# Side-chain replacements in a minibinder for a methyltransferase domain

The target was the methylated-DNA-[protein]-cysteine S-methyltransferase DNA binding domain-containing protein of Tuwongella immobilis.

Target sequence: MFRVRNDGESNYDRIKRDVLAIVRDIPAGKVTTYAAIGAALDVMPRHVAYLLAMLTDLEQDDLPWYRVVGLAGKLSTTNPIRAGKQRAFLEAEGISFRGKWQIDAFDLVFFPIAPAAE

Starting binder: DLKEELIEAAIELADLIAEEGMFEELKEKIKAFKKYLYSDDIDKFAEAAFSLSDIIKEKANGKSFLKEKLRKAANKIPELAGKILFNKYYA

In silico complex, binder last:
Amino acid sequence: MFRVRNDGESNYDRIKRDVLAIVRDIPAGKVTTYAAIGAALDVMPRHVAYLLAMLTDLEQDDLPWYRVVGLAGKLSTTNPIRAGKQRAFLEAEGISFRGKWQIDAFDLVFFPIAPAAE
Amino acid sequence: DLKEELIEAAIELADLIAEEGMFEELKEKIKAFKKYLYSDDIDKFAEAAFSLSDIIKEKANGKSFLKEKLRKAANKIPELAGKILFNKYYA
């Protein structure tokens, strides 16, 4: 079901708003995936990743962006500094890692995203 | 219209890169971005726009007024590219 677009709102701005609303509600100690968010919004996982990579400093301070990871709990390493920050934030919330960039026991910390009802 | 805004933003960014003396550091990323700016491949264009913005923000890490201005200008490019990209893929 397509979401109703506000007048003057671009597709980019609408989808970003919807993605950030989902991200804001991810509980501490849990993670979800770009694919789970994308499936709920009918948006490609890569485009969800694009939006999250573009957050401003203020948005990053305001949102738990680090709780969104790749399939099976693997962190993106395209930007190693960002990957390191993401791991540190997740570890501070009690999430364990197996090796450098793989969340341990991912099934236990996965937060599913319900499809958009609107 | 978005393409015209993008070209204007790119010119502004180029001026700021020159003021910071960062042109040699960014030469290959700028070349890649310019290659895709006039292409039909919006996916590669968005990737190049993001890559250029990402490295500028990494290199311009600091609190000087000029570096903050450079980071803001660098963020405009992938934002505008994202709007063009999303117009292609979503209604």
């Amino acid at each position: 079901m397509f979401r109703v677009r506000n007048d003057g709102e671009s597709n980019y701005d609408r989808i970003k708003r919807d993605v950030l609303a989902i991200v804001r509600d991810i509980p501490a100690g849990k993670v979800t995936t770009y694919a789970a968010i994308g499936a709920a919004l009918d948006v490609m996982p890569r485009h969800v990743a694009y939006l999250l990579a573009m957050l401003t400093d203020l948005e990053q301070d305001d949102l738990p962006w680090y709780r969104v990871v790749g399939l099976a709990g693997k962190l993106s390493t395209t930007n190693p500094i960002r990957a390191g920050k993401q791991r540190a934030f997740l570890e501070a919330e009690g999430i364990s890692f197996r090796g450098k960039w793989q969340i341990d026991a991912f099934d236990l910390v996965f937060f599913p995203i319900a499809p958009a009802a609107e | 219209d978005l393409k015209e805004e993008l070209i204007e933003a790119a010119i502004e960014l180029a001026d700021l890169i020159a003021e910071e003396g960062m042109f040699e550091e960014l030469k290959e990323k700028i070349k890649a971005f310019k290659k895709y700016l006039y292409s039909d491949d919006i996916d590669k264009f968005a990737e190049a726009a993001f890559s250029l913005s990402d490295i500028i923000k990494e290199k311009a890490n600091g609190k000087s007024f000029l570096k903050e201005k450079l980071r803001k200008a660098a963020n405009k490019i992938p934002e505008l590219a994202g709007k063009i990209l999303f117009n292609k893929y979503y209604a």

All structures and binding changes described here were predicted by computer, and none was measured in a laboratory.

## D40G + Y90E

The binder's D40, in a loop, had no lasting contact with the target. Its Y90, on helix 4, lay against target N11, I15, V43 and H47 and formed hydrogen bonds with N11, H47 and the backbone of M44. In the presence of both replacements, predicted binding appeared greatly diminished, and the starting binder remained the working design.

G40 made no steady contact, E90 formed a salt bridge with target R5, and the binder shifted. Loss of the aromatic ring was the likelier cause, although the two changes were not separated.

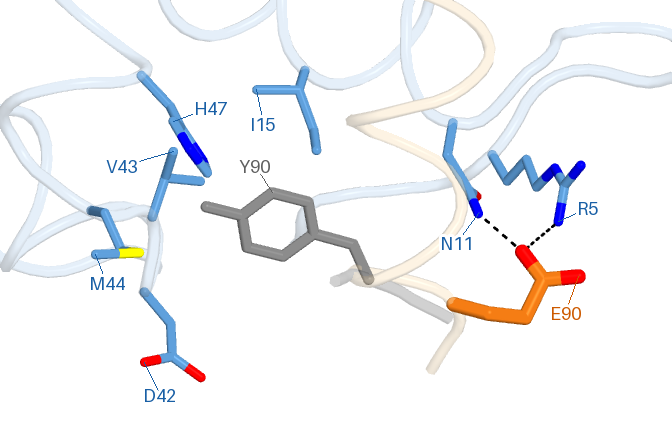
Y90E near target R5, N11, I15, V43 and H47, with the old side chain gray, the new one orange and target residues blue. Only one of the repeated predictions is pictured each time, with dashes for its possible hydrogen bonds; the discussion ignores those that don't recur across predictions.

## Y90N

This mutant changed only the binder's tyrosine beside target I15, V43 and H47. Owing to Y90N, the modelled complex weakened sharply, and no reliable placement of the binder emerged. Asparagine can form hydrogen bonds, but probably lacked the reach and broad face needed here.

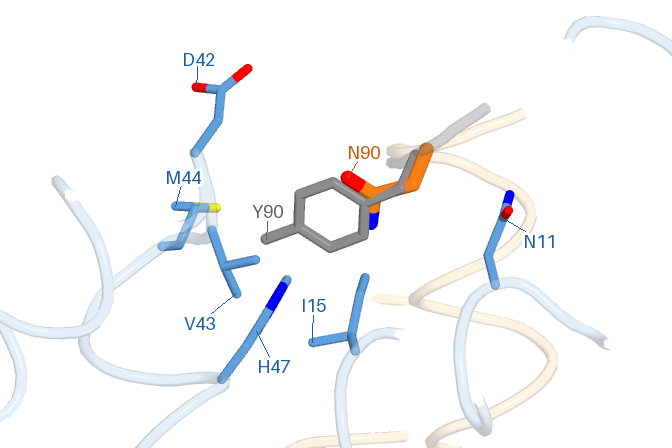
Y90N with target N11, I15, V43, M44 and H47.

## D54I

The binder's D54, on helix 3, formed a hydrogen bond with target N79. With D54I present, the binder's predicted hold stayed about the same, and the aspartate was kept. Isoleucine only grazed target T78 and N79, suggesting that the hydrogen bond contributed little, as is common for bonds that compete with water.

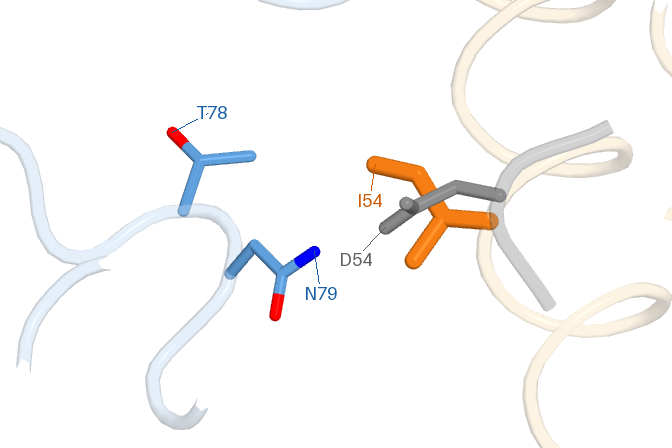
D54I beside target T78 and N79.

## E47K + Y90R

The binder's E47, on helix 3, had no steady partner, while Y90 occupied the site around target I15 and H47. If tested, this mutant would be expected to come out behind the working design.

K47 found no partner either, and R90 made only a backbone hydrogen bond with target R14 as the binder moved. Arginine apparently could not reproduce the ring's packing, though the lysine may also have contributed.

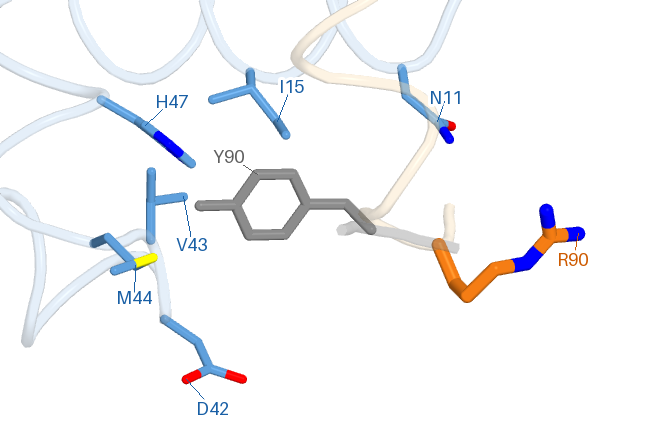
Y90R with target N11, I15, V43, M44 and H47.

## G82L

The binder's G82, on helix 4, made only glancing contact with target Y12 and Y50. In the presence of G82L, predicted binding appeared enhanced, and this mutant became the working design.

Leucine packed against both tyrosines, and binder L85 came to rest on target H47. The added nonpolar surface probably filled a space that glycine had left empty, outweighing the loss of a backbone hydrogen bond between binder P78 and target Y50. Leucine also favors helices more than glycine does.

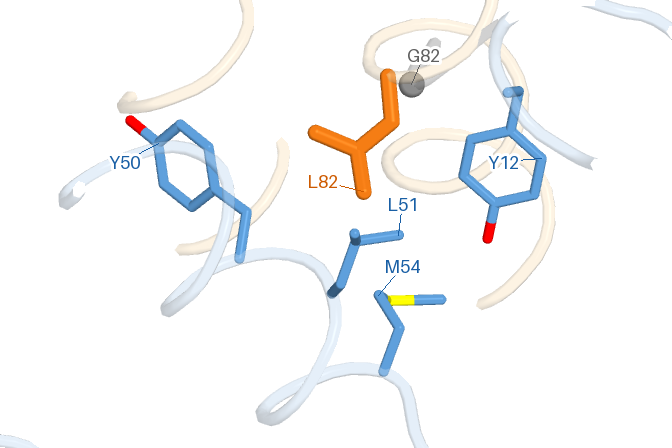
G82L among target Y12, Y50, L51 and M54.

## F50L + P78G

In the working design, binder F50 on helix 3 rested on target Y50 and M54, and binder P78 on helix 4 also met M54. Owing to the two replacements, the modelled complex strengthened, and both were carried forward alongside L82.

L50 kept the phenylalanine's partners, whereas G78 scarcely reached M54. Binder S53 and L82 now packed against that methionine, and binder L85 against target Y50. Removing bulk may have let the helices settle more closely, but neither replacement could be credited alone.

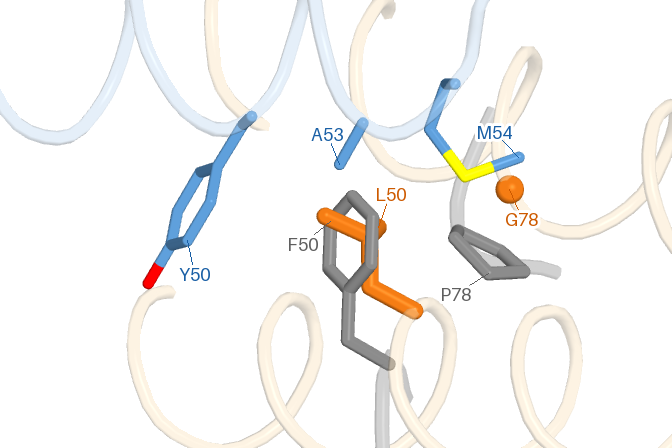
F50L + P78G near target Y50, A53 and M54.

## Y90E

The binder's Y90, still seated against target N11, I15, V43 and H47, was changed to glutamate alone. With Y90E present, the predicted hold loosened relative to the working design.

E90 made only a backbone hydrogen bond with target R14. Binder F86 also lost contact with target L51, and binder Y89 with target M44, suggesting that the tyrosine had helped seat its aromatic neighbors.

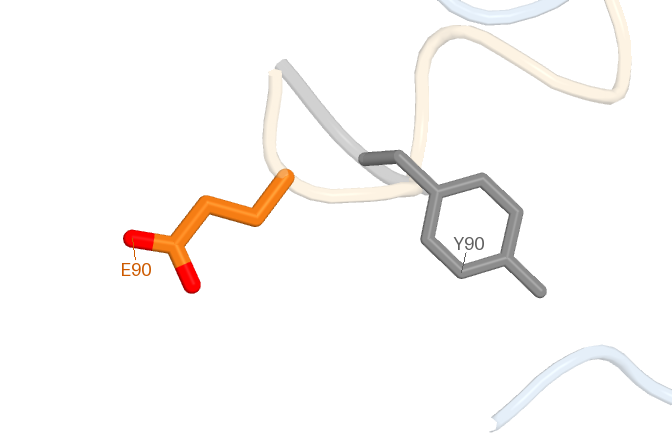
Y90E, with the old binder overlaid on the new pose and no target residue near enough to draw.

## K88R

The binder's K88 lay on helix 4 without a persistent target contact. If tested, K88R would be expected to come out level with the working design, which kept its lysine. Arginine preserved the charge and likewise engaged nothing, so the interface presumably had little to respond to.

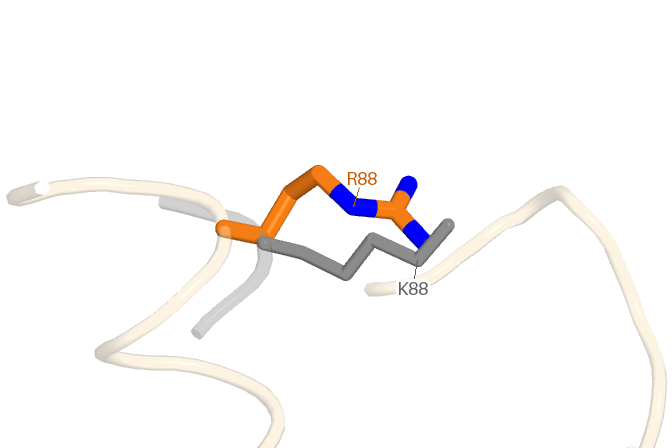
K88R, with no target residue near enough to draw.

## L82V

The binder's L82 by now touched target Y12, Y50, L51 and M54. In the presence of L82V, predicted binding appeared essentially unaffected, and leucine was retained. Valine kept both tyrosine contacts but fell short of L51 and M54. Nonpolar packing against the tyrosines therefore seemed to supply most of the benefit at this position.

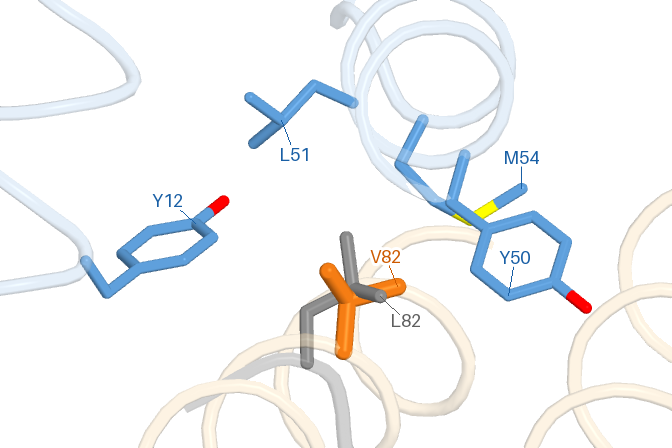
L82V among target Y12, Y50, L51 and M54.

## Y90N in the L50, G78, L82 background

Asparagine again replaced the binder's tyrosine at the site lined by target I15, V43 and H47. Owing to Y90N, the modelled complex weakened greatly.

This time N90 could be placed, touching target N11 and forming hydrogen bonds with it and with target R5. These polar contacts apparently could not make up for the ring's packing, even with the earlier gains elsewhere.

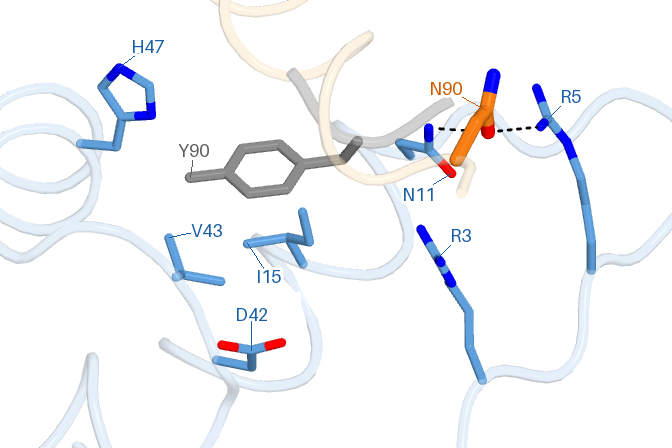
Y90N with target R5, N11, I15, V43 and H47.

## D43Y + Y90R

The binder's D43, on helix 3, brushed target R46, while Y90 made its usual contacts around target H47. With both replacements present, the predicted hold loosened.

Y43 found no stable partner, and R90 made only a backbone hydrogen bond with target R14. Binder F86 and Y89 lost the same contacts as with Y90E alone, which pointed to the missing Y90 ring without proving it responsible.

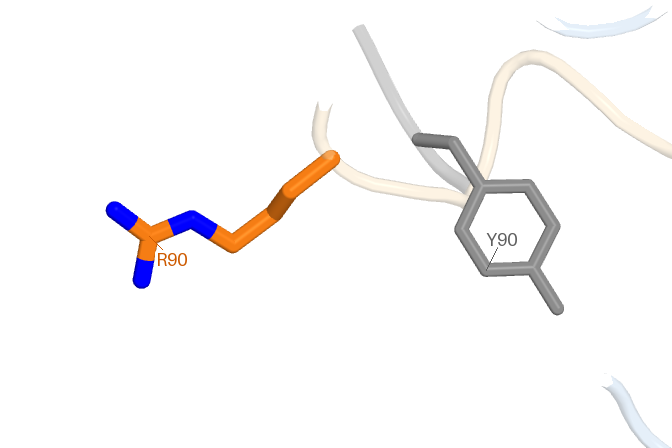
Y90R, with the old binder overlaid on the new pose and no target residue near enough to draw.

## G78L + L85S

The binder's G78 lay at the fringe of target M54, and its L85 rested on target H47 and Y50. If tested, this mutant would be expected to fall far behind the working design.

L78 reached M54, but binder L50 and S53 lost their contact with it. S85 exchanged leucine's packing for a hydrogen bond with H47. Crowding at position 78, lost nonpolar surface at 85, or both could have accounted for the result.

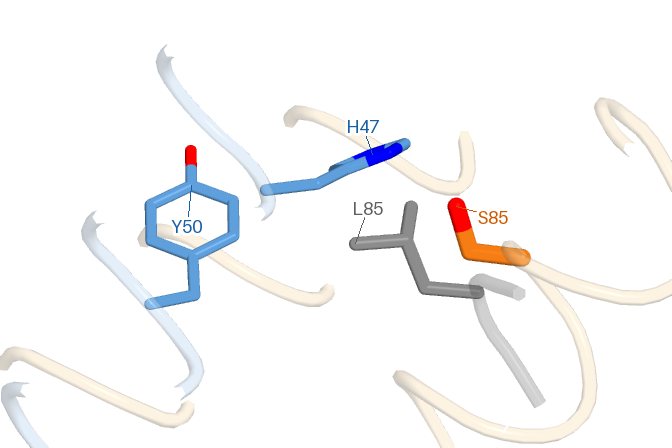
L85S beside target H47 and Y50.

## E47Q + K57D

On the binder's helix 3, E47 lightly touched target Y50, and K57 skirted target A53, M54 and L55. In the presence of both replacements, predicted binding appeared greatly diminished.

Q47 still grazed Y50, while the binder's new aspartate lay loosely near target N79 and I81. Such slight contacts did not explain so large a loss, although the charge reversal may have mattered.

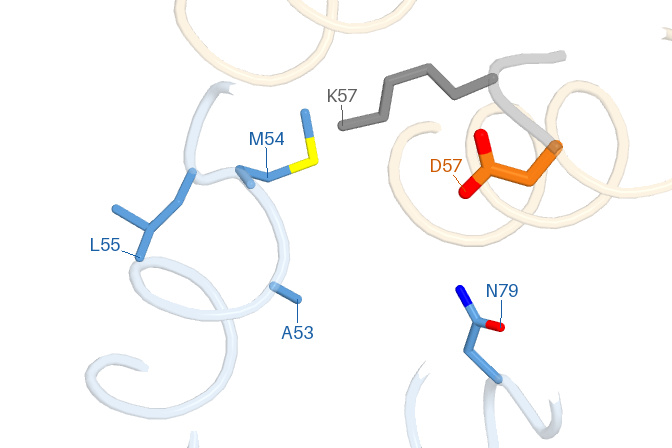
K57D near target A53, M54, L55 and N79.

## E47Q + L82R

The binder's E47 was marginal to target Y50, whereas its L82 sat among target Y12, Y50, L51 and M54. Owing to this pair, the modelled complex weakened severely, leaving no dependable arrangement of the two proteins. A long, charged arginine probably suited the nonpolar site poorly, though its effect was not isolated from E47Q.

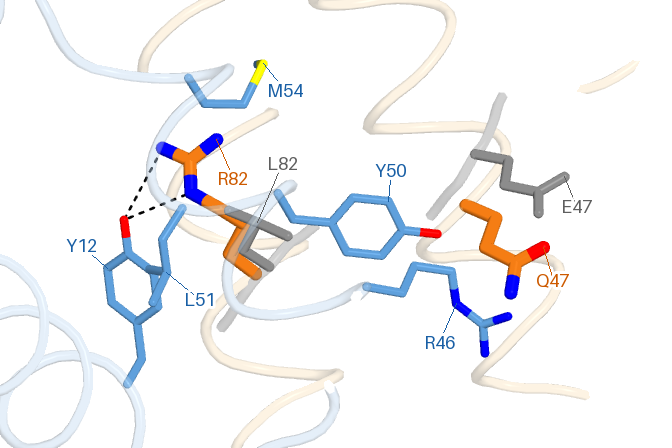
E47Q + L82R with target Y12, R46, Y50, L51 and M54.

## L82Y + Y89W

The binder's L82 filled the space between target Y12, Y50, L51 and M54, and its Y89 lay on target M44 and H47. With both enlarged, the predicted hold loosened greatly.

Y82 retained only Y50, and W89 only H47. The binder shifted, pulling its L50 away from target Y50 and M54. One or both rings were probably too bulky for the existing fit.

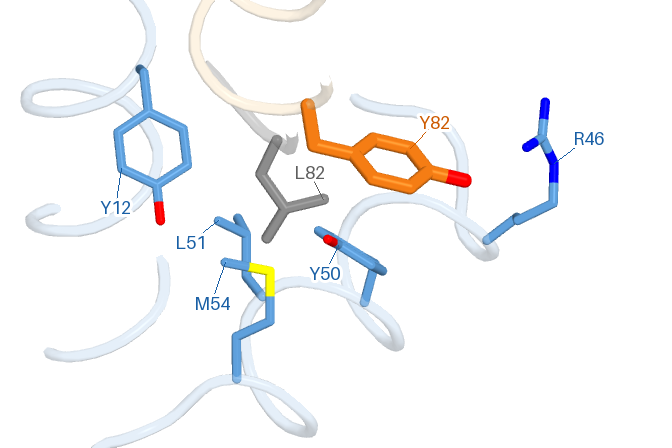
L82Y with target Y12, R46, Y50, L51 and M54.

## L82D

Aspartate alone replaced the binder's leucine between target Y12, Y50, L51 and M54. If tested, L82D would be expected to trail the working design by a wide margin, and no trustworthy bound structure was obtained. Aspartate is branched like leucine, so the likely obstacle was the cost of burying its charge among largely nonpolar side chains.

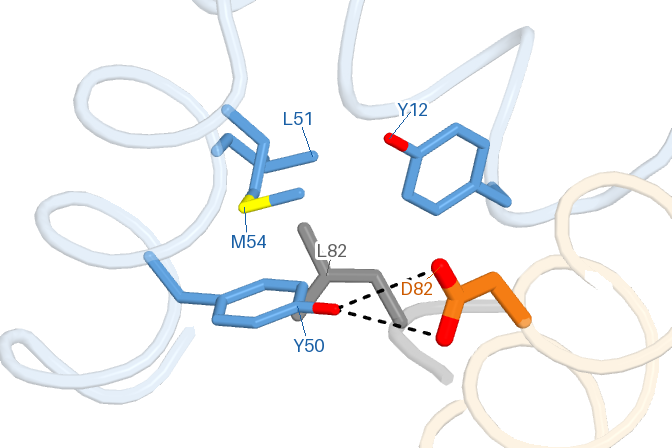
L82D among target Y12, Y50, L51 and M54.

## L50R + Y90S

The binder's L50 packed against target Y50 and M54, and its Y90 against the patch around target I15 and H47. In the presence of both replacements, predicted binding appeared much diminished.

R50 kept leucine's partners and added target A53, while S90 made only a backbone hydrogen bond with target R14. The vacated tyrosine site was the more plausible cause, although a penalty from arginine could not be excluded.

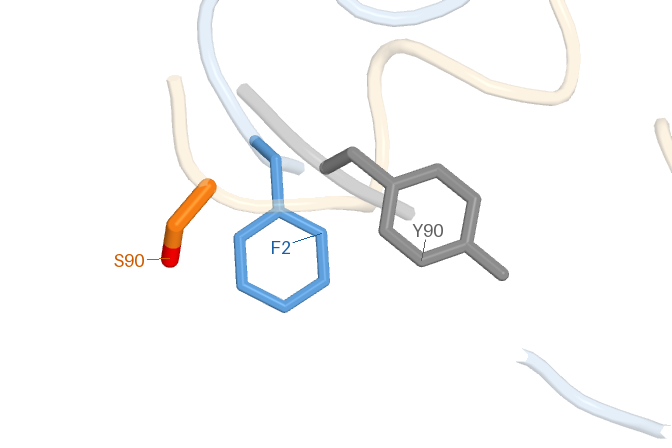
Y90S, with the old binder overlaid on the new pose and target F2 drawn.

## L82Q + Y90F

This mutant altered both binder L82, beside target Y12 and Y50, and binder Y90, whose hydrogen-bond partners included target M44 and H47. Owing to the pair, the modelled complex weakened markedly and could not be placed with confidence.

Glutamine brought a polar amide to a nonpolar site, while phenylalanine kept the ring but lacked the hydroxyl. Either could have been costly, so the value of the hydroxyl remained unresolved.

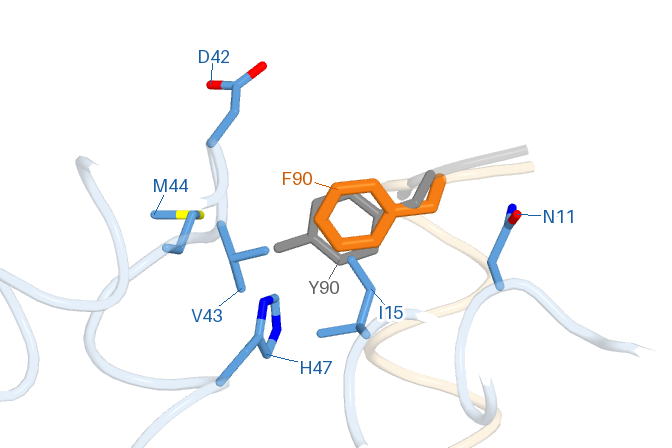
Y90F with target N11, I15, V43, M44 and H47.

## E47D

The binder's E47 made only faint contact with target Y50. With E47D present, the predicted hold was about unchanged, and glutamate was retained. The shorter aspartate formed a hydrogen bond with Y50, but a bond at the edge of the interface probably offered little advantage over contact with water.

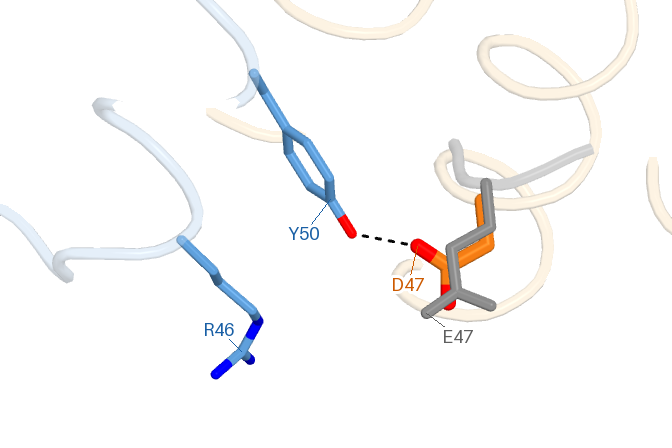
E47D near target R46 and Y50.

## The resulting design and the target's preferences

The best design combined F50L + P78G + G82L. It had a confidently modelled interface and was predicted to bind far better than the starting binder.

Final binder: DLKEELIEAAIELADLIAEEGMFEELKEKIKAFKKYLYSDDIDKFAEAALSLSDIIKEKANGKSFLKEKLRKAANKIGELALKILFNKYYA

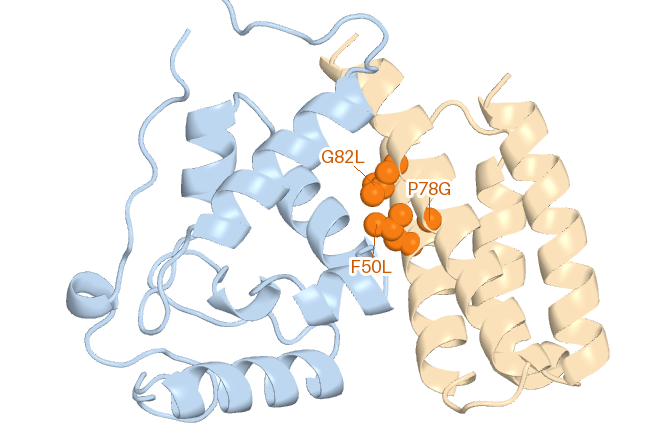
The whole final complex, with the target pale blue, the binder pale orange and side chains that differ from the start shown as orange spheres.

The predictions favored an interface carried mainly by the binder's helix 4. Position 90 called for tyrosine, which combined packing on target N11, I15, V43 and H47 with hydrogen bonding. Position 82 called for a modest aliphatic side chain, leucine or valine, against target Y12 and Y50. Between them, binder L85, F86 and Y89 covered target H47 and its neighbors, although none was varied alone. Around target M54, the favored combination was binder L50 with G78.

The predictions argued against glutamate or asparagine at binder position 90 and against aspartate at 82. Other polar or bulky residues at those positions, and the pairs G78L + L85S and E47Q + K57D, also fared poorly, though only in mutants with two replacements. Single changes at binder positions 47, 54 and 88 made little difference. Overall, the models favored well-fitted nonpolar and aromatic packing over additional polar contacts at the rim.